Designing a nanobody against a Flavonifractor DUF961 protein

The target is a DUF961 domain-containing protein from Flavonifractor, or possibly one domain of it: MPKIVGVVRTSFTAKDGTQISGRTFFTEEPVKPDQGIGQRTDRFFLSDAKLATLSFKPDLALGFEVQILYNRYGKVENLVLIDQLDSDLEVET

The starting binder is a nanobody of 123 residues: QVKLEESGGGSVQAGGSLRLSCAASGHISSISLMGWFRQVPGKEREGVARINTGNGYTWYADSVRDRFTISQDNAKNTVYLQMNSLKLEDTAIYYCTLEYARRLTYGSDGDVWGQGTQVTVSS

The two are predicted to dock like this:
């Protein structure tokens, strides 16, 4: 499961001249032992519009594991925090 | 509800050190962060340092980076702020906090604040 290891304020001018801002996320995930050693890394950008739809506060997300959801074009559409407390809670109640 | 019990404030000469402690009573979720905000009278509160109590990841305000260190005990219910190389501008009321990374329907309803402890740095 990827873990957020960096959140960077990012802005740029799109090709149509529009100013875009958001956050670039950096993630790590251990390489599976049968495939190698070390960490697999990734990075991706979410605009402020996409950030507002997240179920969590991006600037408080350092160190959390996430599920990364992609749209049909291969771009990151959503991030879902993995809450290990939820997996540890008793369900019988 | 989690309650926060803080200690360790006081007066110190510039260049000196202080260590703040904050003990949480009750269960702390792995999606929570403990840490400190500070407030100088007449100014807005600002975040100082945070730790994800589940995995130990830390965050620091730029103004304190490399001078302050946040850490936690093995039980993960007490956090410490080691403040080194203190400057006059570090004088403030320091509040221990518990914050949640999830966006709850009630926003800040789950956040918890201590009573605050005065830190005074003199020349």
């Amino acid at each position: 499961m990827p873990k957020i290891v960096g959140v960077v304020r990012t802005s740029f001018t799109a090709k149509d001249g529009t100013q875009i801002s958001g956050r670039t996320f950096f993630t790590e995930e251990p390489v599976k032992p049968d495939q190698g050693i070390g960490q697999r890394t990734d990075r991706f950008f979410l605009s402020d519009a996409k950030l507002a739809t997240l179920s969590f506060k991006p600037d408080l997300a350092l160190g959390f594991e996430v599920q990364i959801l992609y749209n049909r074009y291969g771009k990151v559409e959503n991030l879902v925090l993995i809450d290990q407390l939820d997996s540890d809670l008793e369900v019988e109640t | 509800q989690v309650k926060l019990e803080e200690s360790g404030g006081g007066s110190v000469q510039a260049g000196g050190s202080l260590r703040l402690s904050c003990a949480a009573s009750g269960h702390i979720s792995s999606i929570s962060l403990m840490g400190w905000f500070r407030q100088v009278p007449g100014k807005e509160r600002e975040g100082v340092a945070r730790i994800n109590t589940g995995n130990g990841y830390t965050w620091y305000a730029d103004s304190v980076r490399d001078r302050f260190t946040i850490s936690q005990d093995n039980a993960k219910n007490t956090v410490y702020l080691q403040m080194n190389s203190l400057k006059l501008e570090d004088t403030a009321i320091y509040y221990c906090t518990l914050e949640y990374a999830r966006r709850l329907t009630y926003g800040s309803d789950g956040d918890v604040w201590g009573q605050g402890t005065q830190v005074t740095v003199s020349s």

The site centers on target residues L51 to F64, mostly loop, where exposed backbone runs between the hydrophobic side chains of F56, L60, L62 and F64. Nearby lie the strand residues K3, V5 and L81 and an acidic stretch around D83. Every structure and outcome here is computed, and none comes from an experiment. Residues are numbered sequentially along each chain, not by an antibody scheme.

Trial 1 makes R103→S in CDR3, the nanobody's third binding loop. The arginine rests against target S55 and F56 and hydrogen-bonds to their backbone. Predicted binding is weaker, and the variant has no reliable pose. Serine is probably too short to cover this stretch.

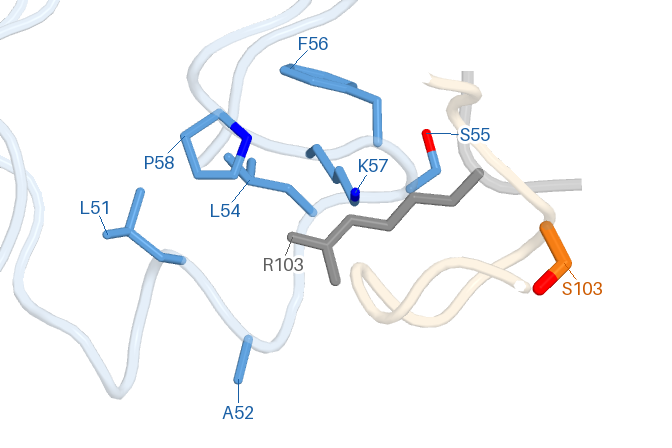
R103→S beside target S55 and F56, with the old side chain gray, the new one orange and target residues blue. These views use one predicted model apiece and draw its polar contacts as dashes; only those that persist from model to model count as bonds in the text.

Trial 2 tries Y57→W in CDR2, where the tyrosine lies against target K3, V5, L62 and G63. The result is weaker predicted binding. No dependable pose emerges, so it is only an inference that the larger ring fits poorly.

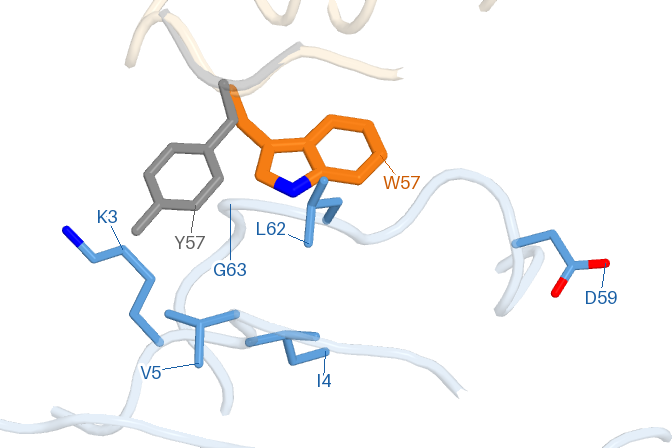
Y57→W laid onto the earlier pose, near target K3, V5, L62 and G63.

Trial 3 makes Y100→V in CDR3, at a residue whose backbone hydrogen-bonds to target K57. Predicted binding weakens, leaving the starting design as the current lead. The variant cannot be placed with confidence. Valine could in principle make the same bond, so the contacts do not explain the loss.

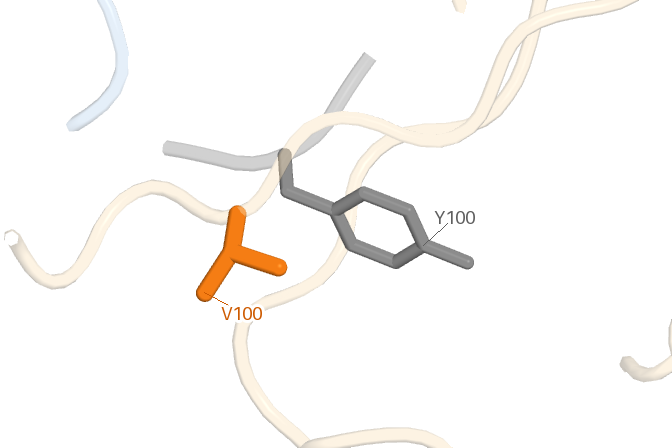
Y100→V, with no target residue close enough to be drawn.

Trial 4 combines S30→R + L33→I + A101→V. In CDR1, S30 hydrogen-bonds to target D83 and L33 touches F64. In CDR3, A101 pairs backbones with target K57 and contacts L60 and F64. Predicted binding is much stronger, and this becomes the current lead.

V101 keeps the alanine's contacts, R30 leans on target D83, and I33 grazes L60. Binder W59 also gains target L60, while Y57 loses V5. Valine may fill the hydrophobic patch more fully, but no single mutation can be credited.

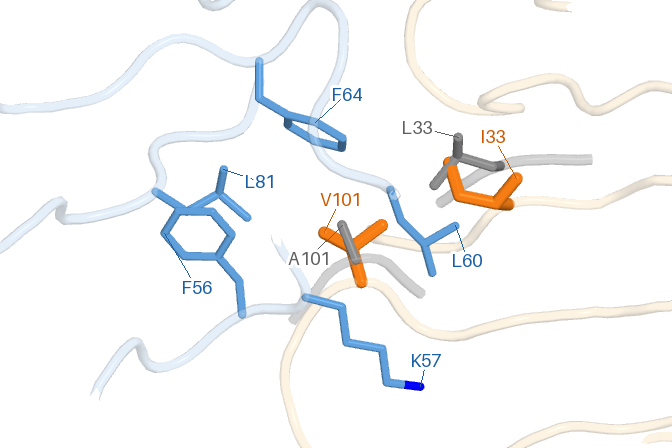
A101→V and L33→I among target F56, K57, L60, F64 and L81.

Trial 5 tests R30→M + E99→V + R102→L. Binder R30 touches target D83, while in CDR3 E99 touches L60 and R102 lies on L81 and bonds to its backbone. Predicted binding comes out much weaker. M30 reaches target F64, L81 and D83, but V99 and L102 make only glancing contact. The pose shifts and binder R50 and W59 leave target L60, which probably outweighs the methionine's gains.

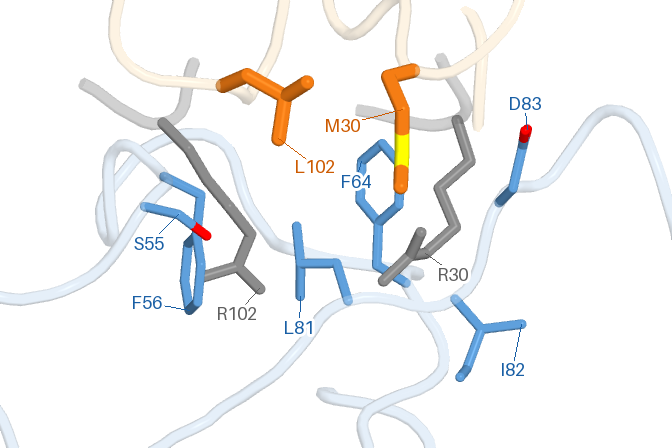
R30→M and R102→L near target F56, F64, L81 and D83, with the old binder laid onto the new pose.

Trial 6 makes R30→P + Y100→L + R103→K. In the current lead, R30 touches target D83, Y100 bonds to K57, and R103 bonds to the backbone of L51, A52, S55 and F56. The combination gives weaker predicted binding. L100 keeps its bond and K103 binds much as arginine did, but P30 has no lasting contact and binder R50 and W59 lose target L60. Those losses seem the likelier cause.

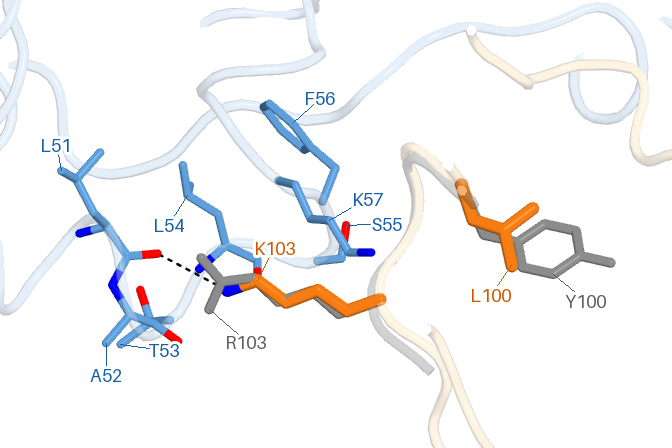
R103→K and Y100→L along target L51 to K57.

Trial 7 changes N55→S in CDR2, where the asparagine only brushes target G63. Predicted binding is stronger, and the mutation joins the current lead. The serine settles against G63 and binder Y57 regains target V5, although I31 loses F64 and D83. A smaller residue may let CDR2 sit closer to the target's glycine.

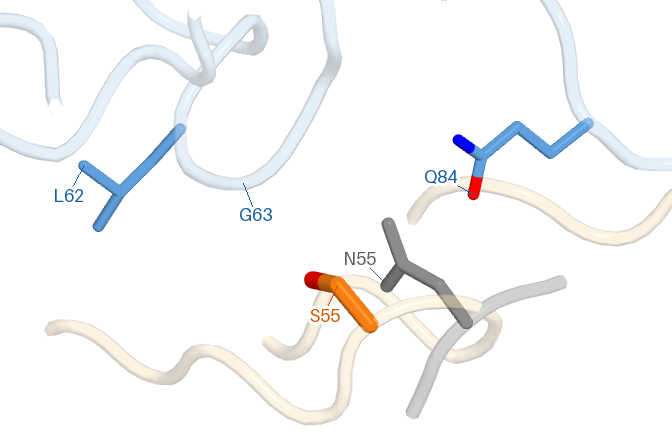
Binder N55→S near target L62, G63 and Q84.

Trial 8 combines N52→K + T58→I + R102→H. In CDR2, N52 bonds to the backbone of target L62 and touches F64, while T58 skims L62. Binder R102 bonds to the backbone of target L81. This time predicted binding is weaker. The pose shifts, I58 makes no stable contact, and K52 and H102 still touch the target but lose the hydrogen bonds, a plausible source of the cost.

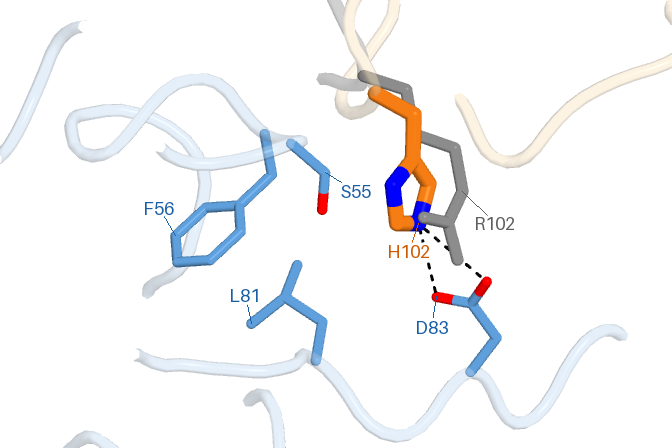
R102→H near target S55, F56, L81 and D83.

Trial 9 tries W59→F in CDR2, where the tryptophan spans target L60 and L62. Much weaker predicted binding follows. Phenylalanine reaches only L62, and binder R50 and Y57 lose target L60 and V5 respectively. The broader ring seems necessary to cover this leucine surface and support its neighbors.

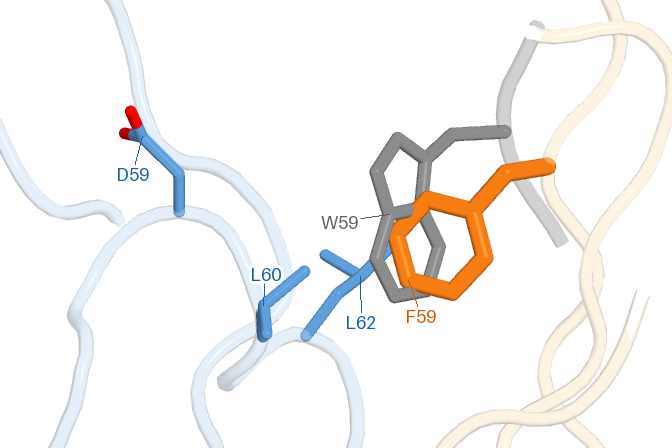
W59→F beside target D59, L60 and L62.

Trial 10 makes R30→Y + Y57→D + Y100→L. Binder R30 now just grazes target D88, Y57 covers V5, L62 and G63, and Y100 bonds to K57. Predicted binding is much weaker, with no trustworthy pose. Placing a charged aspartate on a hydrophobic patch is a reasonable suspect, though it is not tested alone.

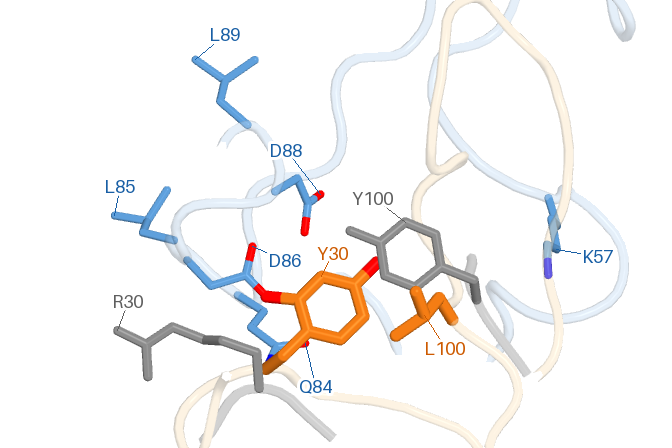
R30→Y and Y100→L with target K57, D86 and D88.

Trial 11 tests R30→Y + V101→Q + D111→E. Binder R30 brushes target D88, V101 nestles among F56, L60 and F64, and D111 in CDR3 forms a salt bridge with K57. Together the mutations make predicted binding much weaker. The pose is uncertain, but burying a longer, polar glutamine in the valine's place could be costly.

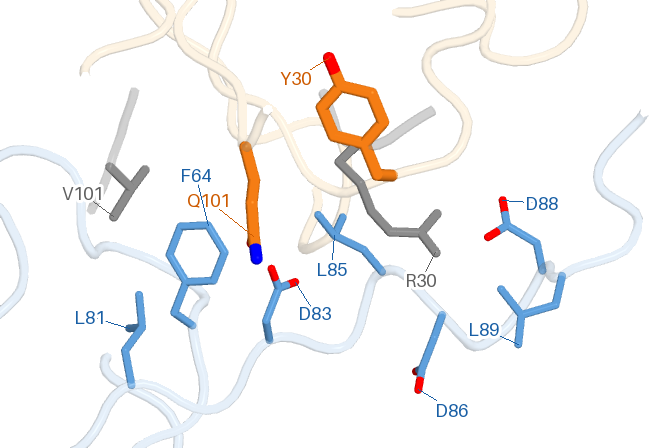
V101→Q and R30→Y laid onto the earlier pose, near target F64, L81, D83 and D88.

Trial 12 makes R30→L alone, replacing an arginine in faint contact with target D88. Predicted binding proves much weaker. Leucine finds no steady partner, and despite gains by binder I31 and D109, I33 loses target F64 and R50 and W59 lose L60. The arginine's direct contact hardly explains so large an effect, so longer-range attraction to the acidic stretch may matter.

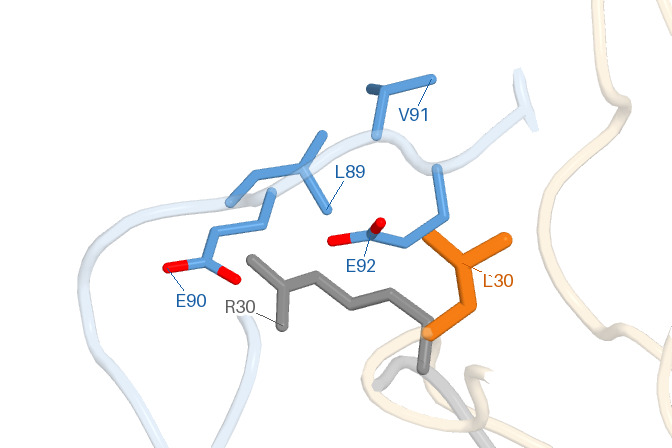
R30→L near target L89 to E92, with the old binder laid onto the new pose.

Trial 13 combines S55→G + R103→T + D111→W. Binder S55 sits on target G63, R103 bonds to backbone between L51 and F56, and D111 pairs with K57. The outcome is much weaker predicted binding. G55 scarcely reaches G63, T103 keeps target S55 and F56 but misses L51 and A52, and W111 gives up the salt bridge. Any of these losses could contribute.

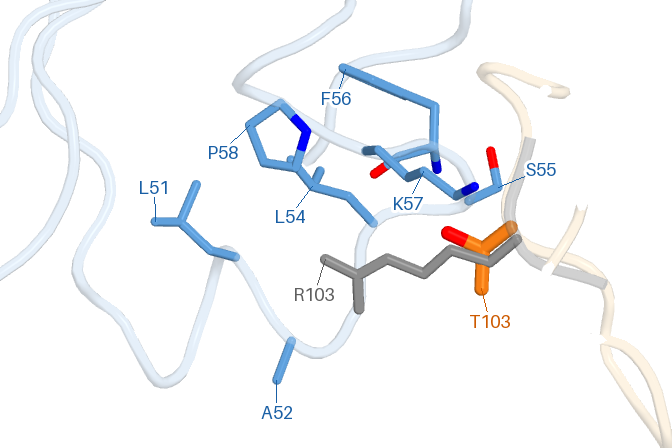
R103→T beside target L51, A52, S55 and F56.

Trial 14 changes N52→S, at the residue that bonds to the backbone of target L62 and touches F64. Predicted binding becomes much weaker. Serine still meets F64 but lacks the bond, and binder R50 and W59 slip off target L60. The longer amide likely anchors CDR2.

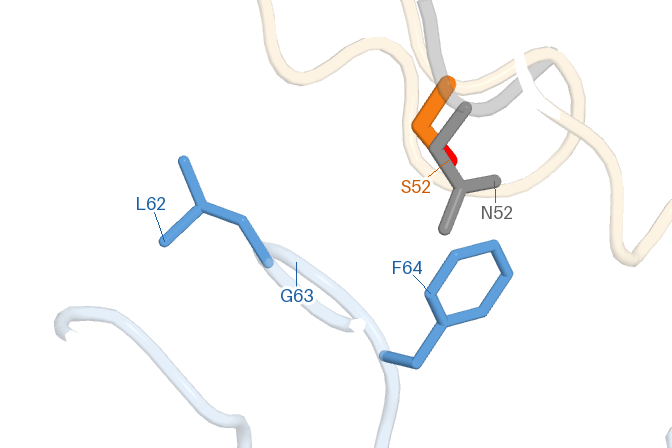
N52→S next to target L62, G63 and F64.

Trial 15 tries R30→F + S32→Q + N52→F. Binder R30 and S32 lightly touch target D88 and F64, and N52 holds the L62 backbone. Predicted binding is much weaker, and no convincing pose is found. The phenylalanines remove a positive charge and a hydrogen-bonding amide, so the result fits trials 12 and 14.

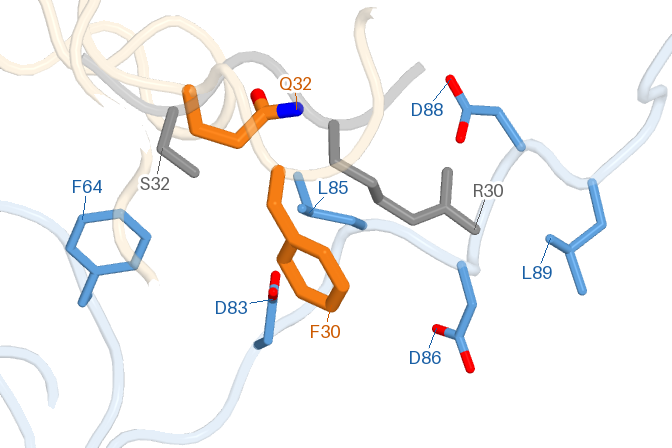
R30→F and S32→Q laid onto the earlier pose, near target F64, D83 and D88.

Trial 16 makes I31→L + R102→L + R103→K. I31 in CDR1 has no stable contact, R102 holds target L81, and R103 bonds to backbone between L51 and F56. Predicted binding is stronger, making this the current lead.

L31 lies against target L81, D83 and Q84, L102 meets F56 and Q84, and K103 bonds to the backbone of L51, A52, L54 and S55. Binder R30 gains a salt bridge with target D83, and Y106 engages T53 and L54. R102→L and R103→K each appeared in weaker combinations, so context seems to matter, perhaps because L31 now covers the L81 surface that R102 vacates.

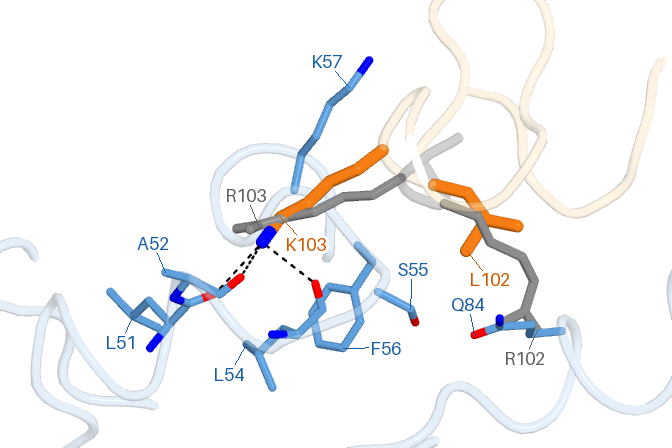
R103→K and R102→L near target L51, A52, L54, F56 and Q84.

The design from trial 16 is the best overall, with much stronger predicted binding than the start. It carries S30→R + I31→L + L33→I + N55→S + A101→V + R102→L + R103→K.

Its sequence is: QVKLEESGGGSVQAGGSLRLSCAASGHISRLSIMGWFRQVPGKEREGVARINTGSGYTWYADSVRDRFTISQDNAKNTVYLQMNSLKLEDTAIYYCTLEYVLKLTYGSDGDVWGQGTQVTVSS

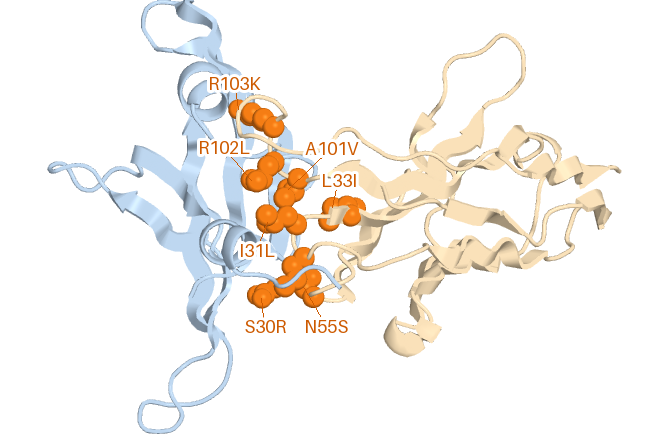
The whole final complex, with the target pale blue, the binder pale orange and side chains that differ from the start as orange spheres.

The predictions favor a binder that covers target L60, L62 and F64 with well-fitted hydrophobic side chains: tryptophan at 59, tyrosine at 57 and valine at 101. Around these, they favor hydrogen bonds to the target's backbone, from asparagine at 52, the main chain at 101 and a long, basic lysine or arginine at 103. Serine at binder 55 suits target G63, arginine at 30 suits the acidic D83 and E90, and leucines at 31 and 102 work alongside K103.

They disfavor shortening binder 52 or 103, swapping the aromatics at 57, 59 or 100, and replacing R30 with an uncharged residue. Above all, they favor keeping binder R50 and W59 on target L60, since every variant that loses this contact has weaker predicted binding.